Side-chain substitutions in a minibinder against an HTH marR-type domain-containing protein

The target was an HTH marR-type domain-containing protein.

Target sequence: MLDLKNPNSQQQAMEAFFFGYQAFTAKADEMLERRGLSRVHQRIVFFIARYPNLSVKELLELLGVSKQALNMPLRQLVEMHLVNSVASQTDKRKRLLELTDDGARFEQALRREQVKLLERVFAEAGEAAVNGWLAVNLALGKSQTAD

Starting binder sequence: QEFFPEDLYKTDDQVNLLVDFFKFYADFLESNPNLSPESRAALADSKKAFRDFEKVYDGGGFRQNPEAKAAFRKFLRAFNRLMQASRRDREAAQ

A model of the two together, with the target as the first chain:
């Protein structure tokens, strides 16, 4: 176990978080960049793929961003024919979101590259390291909730 | 070893992630009383190159900003040297 009273261990932990996250996002960022898109677009299509008939309000809550920060990226995805926005049958002022076939293929391609990276790294690291990594990251995630 | 290869930094998201890391990392190293003379010099060089980069980059428009790209390249070279020096400090302490 790293002794965090040692500044070298603190430095190593900071480096590990940064380089790990940078690597995790690298291929997807390249794919997004080729289409003039960014991580916010990836997050939008990810959530729409996961939650059929997602409302714009629900998407804002999941992303944790303002309506102003969402409007342009969402409009871009609609204009590129990756996302459809349709009026709710039960509340015409409510917009529901779905992926087009092209949008679904795009989201799947991004996700496939990230899964391929994880599969390779998990195989190299071994089961015990992966379980430890998961336990640490779940604990970090809990520290951000309800406080 | 090249810790920050230039070809990884094409978008504002990528650049800004590194910027946030540098700010925290530089502050951490500045507070270390046992930082080697080599690492102190590399830190000073990195902070200067970062300030020069900040003069031409405000967090957006990186892809369409050749001046920001040039300044960022200089910053990456300085930061790579800092990481190498920091790695040597850590190895020497073992």
């Amino acid at each position: 176990m790293l002794d965090l009273k040692n500044p070298n261990s603190q430095q190593q932990a900071m480096e590990a978080f940064f380089f790990g996250y940078q690597a995790f996002t690298a291929k997807a960022d390249e794919m997004l960049e080729r289409r003039g898109l960014s991580r916010v677009h990836q997050r939008i299509v990810f959530f729409i793929a996961r939650y059929p008939n997602l409302s714009v309000k629900e998407l804002l809550e999941l992303l944790g961003v303002s309506k102003q920060a969402l409007n342009m990226p969402l409009r871009q995805l609609v204009e590129m024919h990756l996302v459809n926005s349709v009026a709710s049958q039960t509340d015409k002022r409510k917009r529901l979101l779905e992926l087009t076939d092209d949008g679904a293929r795009f989201e799947q391609a991004l996700r496939r590259e990230q899964v391929k990276l994880l599969e390779r790294v998990f195989a190299e690291a071994g089961e015990a390291a992966v379980n430890g990594w998961l336990a640490v990251n779940l604990a970090l995630g809990k520290s951000q909730t309800a406080d | 070893q090249e810790f920050f290869p230039e070809d990884l930094y094409k978008t504002d998201d990528q650049v800004n992630l590194l910027v946030d890391f540098f700010k925290f990392y530089a502050d951490f190293l500045e507070s270390n009383p046992n930082l080697s003379p080599e690492s102190r010099a590399a830190l000073a060089d990195s902070k200067k190159a970062f300030r020069d980069f900040e003069k031409v980059y405000d967090g957006g428009g990186f892809r369409q900003n050749p001046e920001a790209k040039a300044a960022f390249r200089k910053f990456l070279r300085a930061f790579n040297r800092l990481m190498q020096a920091s790695r040597r400090d850590r190895e020497a302490a073992q």

All structures and binding effects described here were computed, and none was measured.

The first mutant carried L17D in the binder's first helix, where leucine had rested against the target's F18, Y21 and Q22. The substitution was predicted to improve binding. Aspartate gave up those contacts for a salt bridge to the target's R39, suggesting that pairing with this positive charge was worth more than the nonpolar packing. This mutant became the current lead.

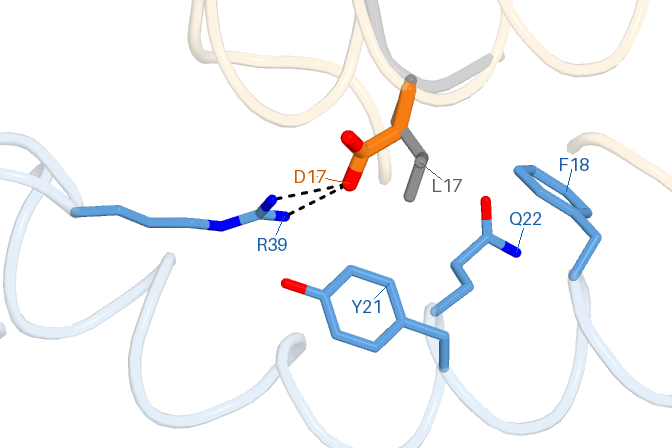
Binder substitution L17D, with the old side chain in gray, the new one in orange, and target residues F18, Y21, Q22 and R39 in blue. The close-ups each come from a single predicted structure, whose polar contacts are dashed; a bond that most other predictions lack is treated as absent in the text.

Y9S replaced a binder loop tyrosine that lay against the target's Q22 and hydrogen-bonded to it. By the score, the mutant was inferior to the current lead and was dropped. Serine made no lasting contact, and the binder's neighboring L8 also lost touch with Q22. The short side chain probably could not reach far enough to anchor the loop.

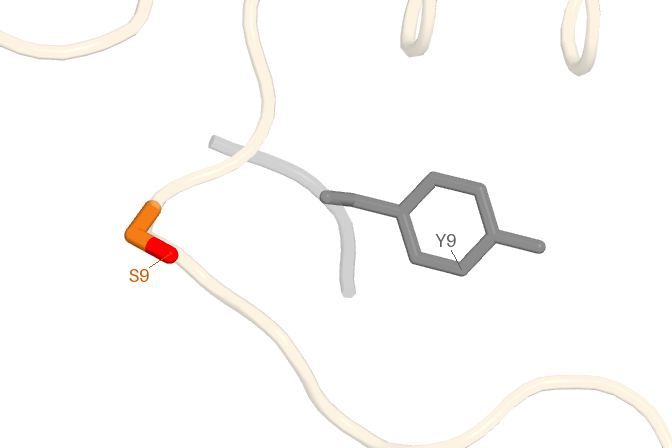
Binder substitution Y9S, with the old binder overlaid on the new pose and no target residue near enough to draw.

F3V, L29H and R90K came together. The binder's F3 had touched the target's F19, L29 had touched its Q11, and R90 had met its N8 while forming a salt bridge with its E15. Predicted binding was essentially unchanged, so the current lead stayed. Valine still reached F19, histidine only grazed Q11, and lysine had no stable partner. The binder's K10 gained a contact with the target's E33, but the contacts did not clearly explain why the losses cost so little.

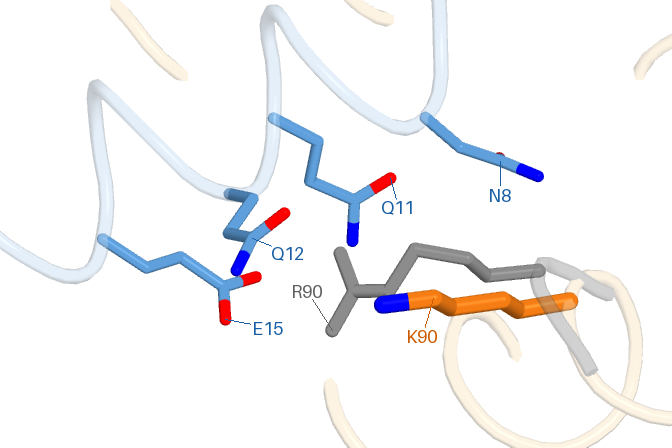
Binder substitution R90K beside target residues N8, Q11, Q12 and E15.

The next mutant combined D13E, D17Q and L18A in the first helix. The binder's D13 had hydrogen-bonded to the backbone of the target's R39, D17 had paired with that arginine's charge, and L18 had leaned on the target's F18. The set was predicted to impair binding severely and was discarded. Glutamate kept the backbone bond but came near the target's negatively charged D29. Glutamine touched the target's F18 and Y21 but offered R39 only a hydrogen bond, and alanine scarcely reached F18. Repulsion, the lost salt bridge and thinner packing may all have contributed.

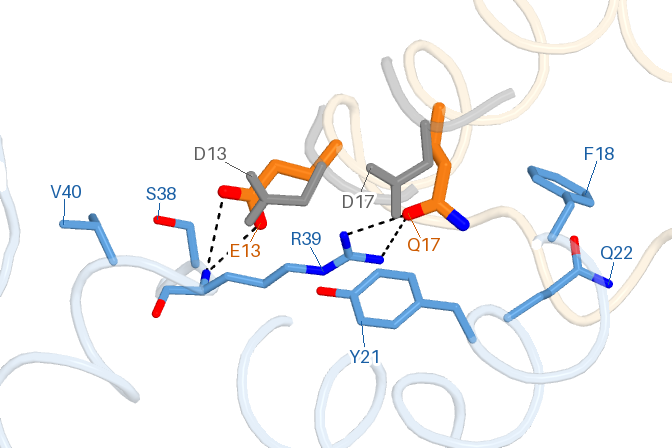
Binder substitutions D17Q and D13E with target residues F18, Y21, Q22, S38, R39 and V40.

D17N, L18F and A93S altered the binder's salt bridge to the target's R39, its leucine against the target's F18, and a third-helix alanine that brushed the target's N8. This mutant was far inferior by the score and was not kept. Asparagine hydrogen-bonded to R39 and serine to N8, while the new phenylalanine hardly met the target's F18. A neutral amide was probably a poor stand-in for aspartate, though the larger ring at binder position 18 could also have been responsible.

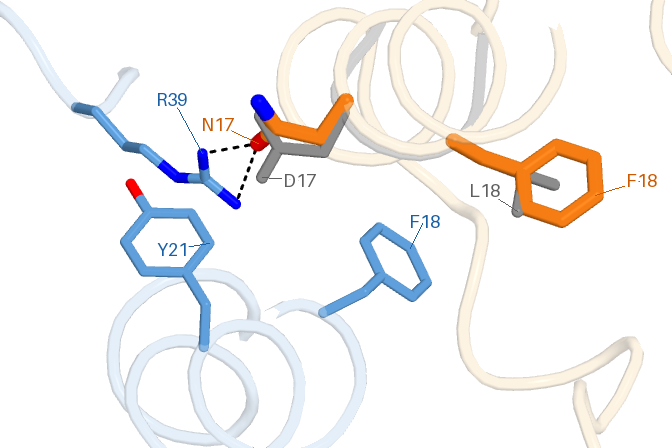
Binder substitutions D17N and L18F with target residues F18, Y21 and R39.

L8M exchanged a binder loop leucine that sat against the target's Q22. The score hardly moved, and leucine was retained. Methionine made the same contact, as might be expected of a nonpolar side chain of similar size.

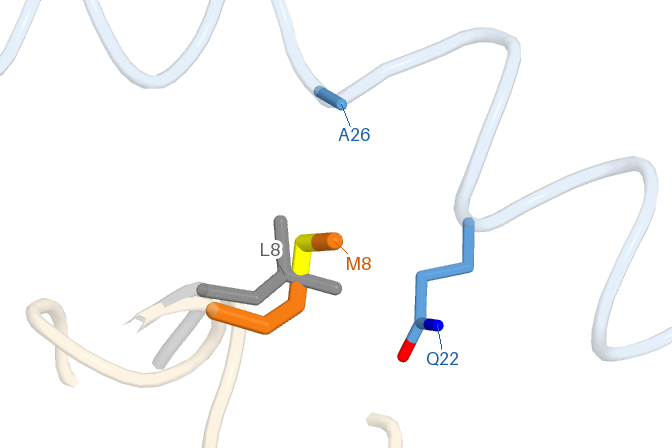
Binder substitution L8M near target residues Q22 and A26.

Another mutant joined F4M, Q14E and F21Y. The binder's F4 had covered the target's F18 and F19, Q14 had touched its D29, and F21 had lain across its M14, E15 and F18. The combination was predicted to diminish binding sharply and was set aside. Methionine kept only F19, glutamate put a negative charge beside D29, and tyrosine traded M14 for F19. The binder's F28 also lost M14. Charge repulsion and disturbed nonpolar packing were both plausible causes, but could not be separated.

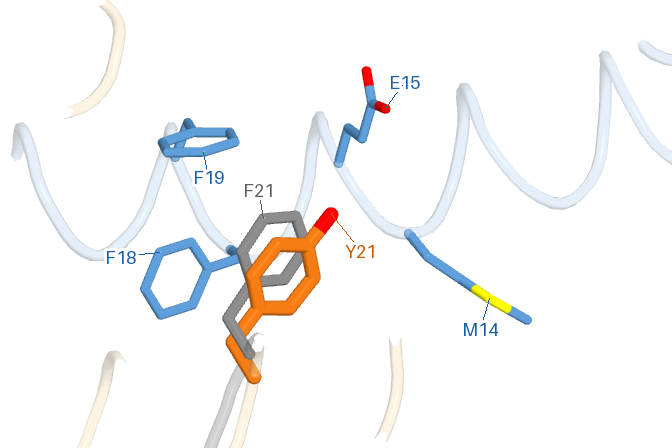
Binder substitution F21Y among target residues M14, E15, F18 and F19.

T11R placed arginine in a binder loop where threonine had touched the target's E33. It was predicted to impair binding, so threonine stayed. Arginine did form a salt bridge with E33, and the binder's K10 and Q14 gained interactions, although its Y9 no longer packed against the target's Q22. These contacts did not readily explain the result. An exposed salt bridge may fail to repay the cost of immobilizing a long side chain and displacing its water.

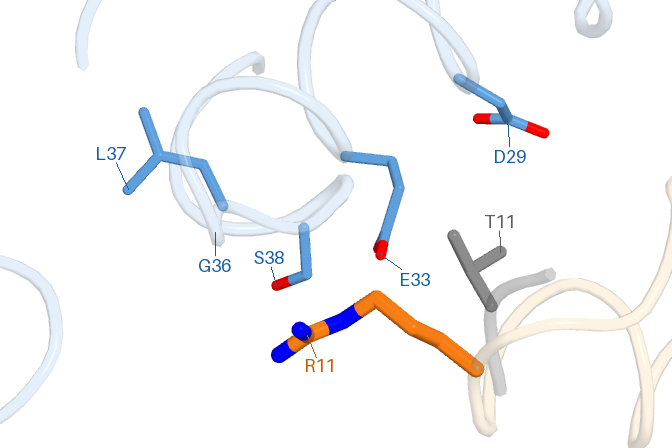
Binder substitution T11R with target residues D29, E33, G36, L37 and S38.

L8N, F24L and R63K were made together. The binder's L8 had touched the target's Q22, F24 had rested on its M14, and R63 had held its E33 through a salt bridge and a backbone hydrogen bond. The mutant was superior by the score and became the current lead, adding all three substitutions to L17D. Lysine kept the salt bridge alone, while asparagine and leucine only skimmed their partners. With contacts reduced, the source of the gain was unclear, and no single substitution could be credited.

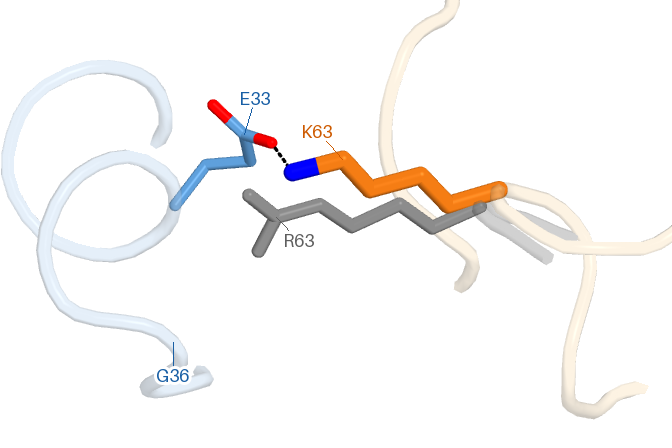
Binder substitution R63K beside target residues E33 and G36.

D17W, F21V and F28T ran along the binder's first helix. D17 had paired with the target's R39, F21 had covered its M14, E15 and F18, and F28 had spanned its P7, Q10, Q11 and M14. Together they were predicted to diminish binding greatly, and none was kept. The binder could not be placed reliably on the target, so no new contacts could be assigned. Removing the salt bridge and two broadly packed rings at once may have left too little to hold it.

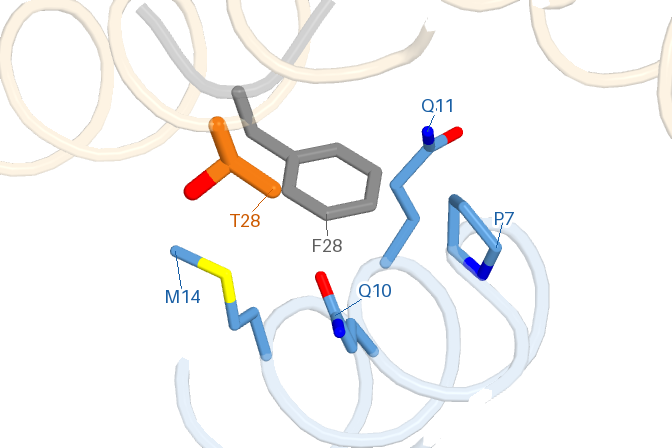
Binder substitution F28T with target residues P7, Q10, Q11 and M14.

The binder next received N8S, D17L and D45E. Its N8 had only brushed the target's Q22, D17 had paired with the target's R39, and D45, in the second helix, had no regular partner on the target. The result was inferior by the score, leaving the current lead in place. Neither serine nor glutamate engaged the target, and leucine returned to the target's F18, Y21 and Q22. The missing salt bridge seemed the likeliest cause.

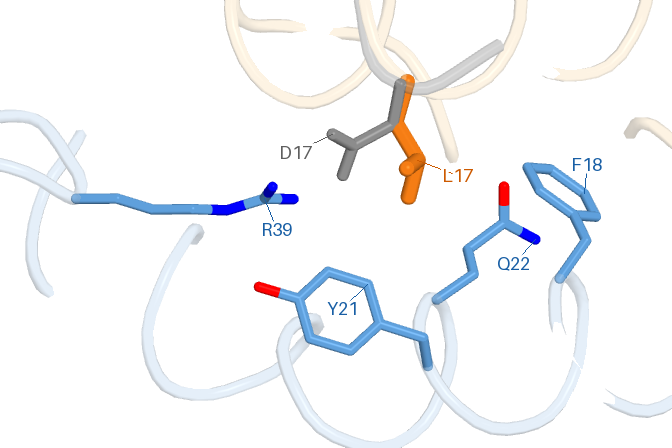
Binder substitution D17L with target residues F18, Y21, Q22 and R39.

D17L was then made alone, again replacing the binder aspartate paired with the target's R39. It was predicted to impair binding and was rejected. Leucine once more settled against the target's F18, Y21 and Q22. This isolated reversal supported the inference that the charge pair mattered more than the packing, even after other parts of the binder had changed.

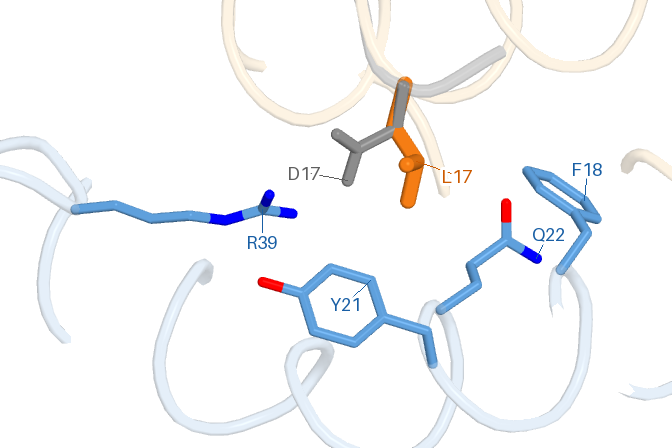
The single binder substitution D17L beside target residues F18, Y21, Q22 and R39.

F28I replaced the first-helix ring that had spread over the target's P7, Q10, Q11 and M14. The substitution was predicted to boost binding and joined the current lead. Isoleucine touched only Q10, but the binder's L29 and N32 now met the target's Q11 and P7, respectively. The binder's Q14 gained a hydrogen bond to the target's D29, while its Y25 lost one to Q11. A smaller side chain may have let neighboring residues settle closer.

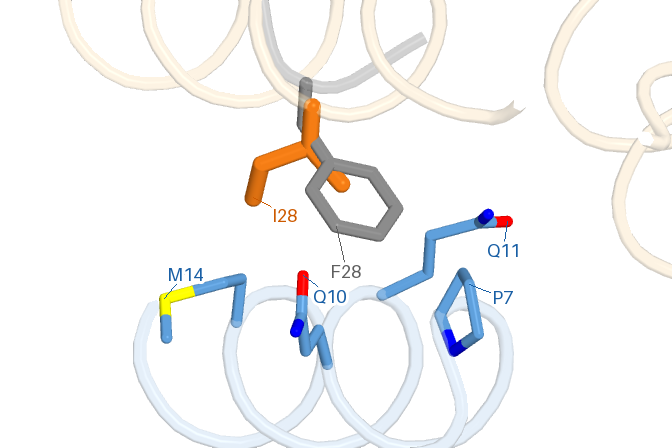
Binder substitution F28I among target residues P7, Q10, Q11 and M14.

F3H changed a phenylalanine near the binder's amino terminus that rested on the target's F19. The mutant was level with the current lead by the score and was not adopted. Histidine preserved the contact, suggesting that this loop position did not require a strongly nonpolar ring.

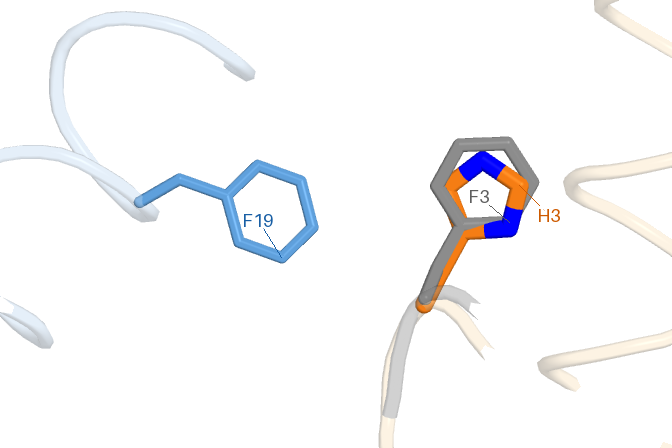
Binder substitution F3H next to target residue F19.

F3Y, I28L and N32Y changed binder residues that had touched the target's F19, Q10 and P7, respectively. They were predicted to leave binding much as it was, and the current lead stood. The binder's Y3 kept F19, and L28 reached the target's Q10, Q11 and M14. Its Y32 lay against P7 and Q11, hydrogen-bonding to Q10 and the backbone of P7. The binder's L24 lost M14, which may have offset some of these additions.

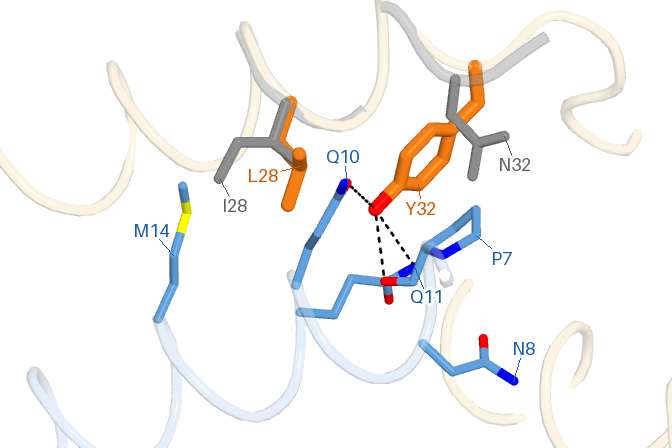
Binder substitutions I28L and N32Y with target residues P7, N8, Q10, Q11 and M14.

D17F, N32D and K63P followed. The binder's D17 and K63 had formed salt bridges with the target's R39 and E33, and N32 had touched the target's P7. By the score this mutant was inferior, and it was dropped. Phenylalanine met the target's F18 and Y21, aspartate stayed on P7, and proline made no consistent contact. Aromatic packing apparently did not make up for the lost charge pairs, although proline could also have altered its loop.

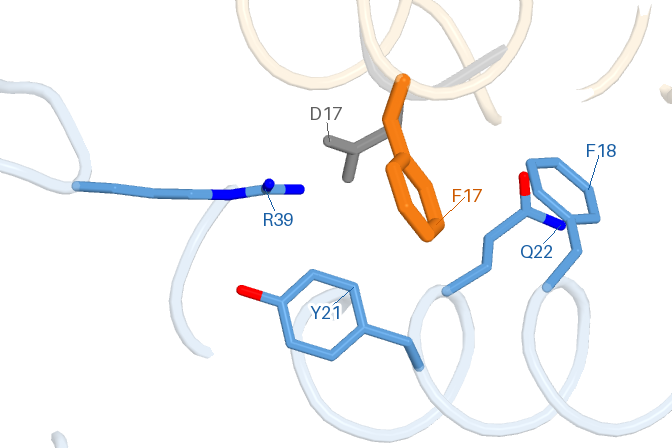
Binder substitution D17F with target residues F18, Y21, Q22 and R39.

R90L replaced the third-helix arginine that touched the target's N8 and paired with its E15. No appreciable change in binding was predicted, and arginine remained. Leucine rested against the target's N8 and Q12, while the binder's Y25 and N32 gained hydrogen bonds. Either the salt bridge contributed little or these adjustments compensated for it.

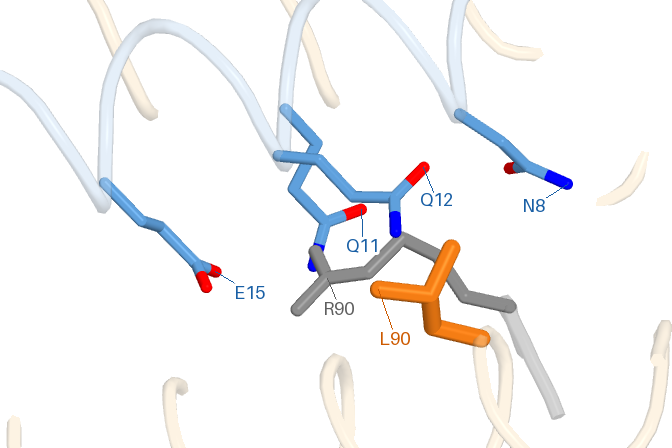
Binder substitution R90L near target residues N8, Q11, Q12 and E15.

F3Y, D7E and I28N altered the binder's contact with the target's F19, a loop aspartate with no steady partner, and the isoleucine against the target's Q10. The mutant roughly matched the current lead by the score and did not replace it. Tyrosine kept F19, glutamate stayed unengaged, and asparagine hydrogen-bonded to Q10 while touching the target's M14. This partly polar patch appeared to accept a polar side chain of moderate size too.

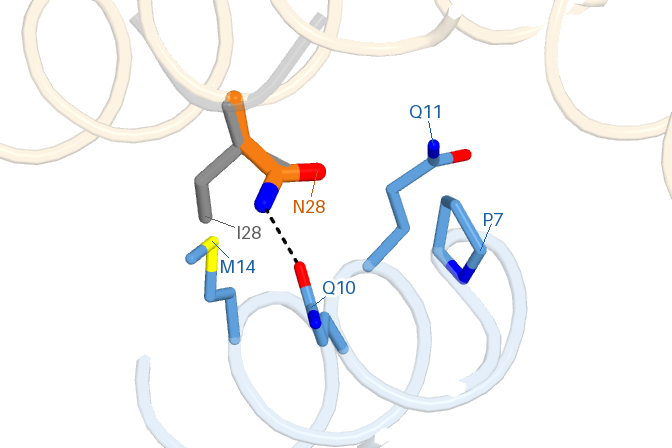
Binder substitution I28N among target residues P7, Q10, Q11 and M14.

The best design overall carried L8N, L17D, F24L, F28I and R63K. It was far superior to the starting binder by the score, and its interface was modelled with confidence.

Final binder sequence: QEFFPEDNYKTDDQVNDLVDFFKLYADILESNPNLSPESRAALADSKKAFRDFEKVYDGGGFKQNPEAKAAFRKFLRAFNRLMQASRRDREAAQ

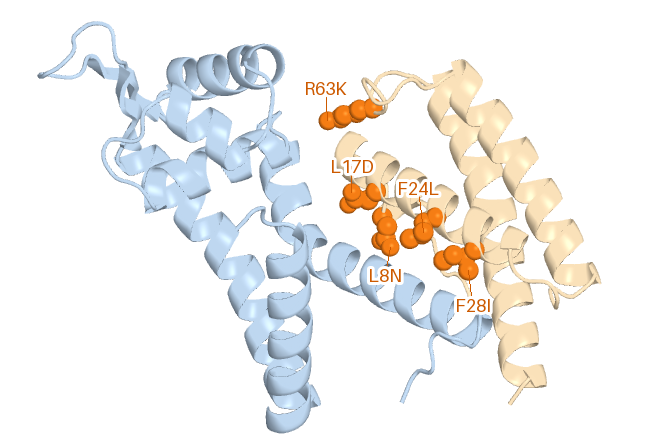
The whole final complex, with the target in pale blue, the binder in pale orange, and side chains that differ from the start as orange spheres.

The predictions favored an interface carried mainly by the binder's first helix. The clearest preference was for aspartate at position 17, opposite the target's R39. Every mutant that removed it fared worse, though only leucine was compared in isolation. At binder position 28, isoleucine was preferred to phenylalanine, and leucine and asparagine were tolerated in combinations. In the loop before the helix, tyrosine at 9, reaching the target's Q22, was preferred to serine, and threonine at 11 to arginine. Binder positions 3, 8 and 90 accepted varied side chains.

Less directly, the combined mutants favored keeping the binder's nonpolar F4, L18 and F21 against the patch formed by the target's M14, F18 and F19. They also argued against glutamate at binder positions 13 and 14, close to the target's D29. The binder's L24 beside the target's M14 and K63 opposite its E33 were favored only as part of a set. Above all, the predictions favored pairing with R39, preserving the nonpolar contacts and avoiding like charges, while extra contacts alone were no assurance of better predicted binding.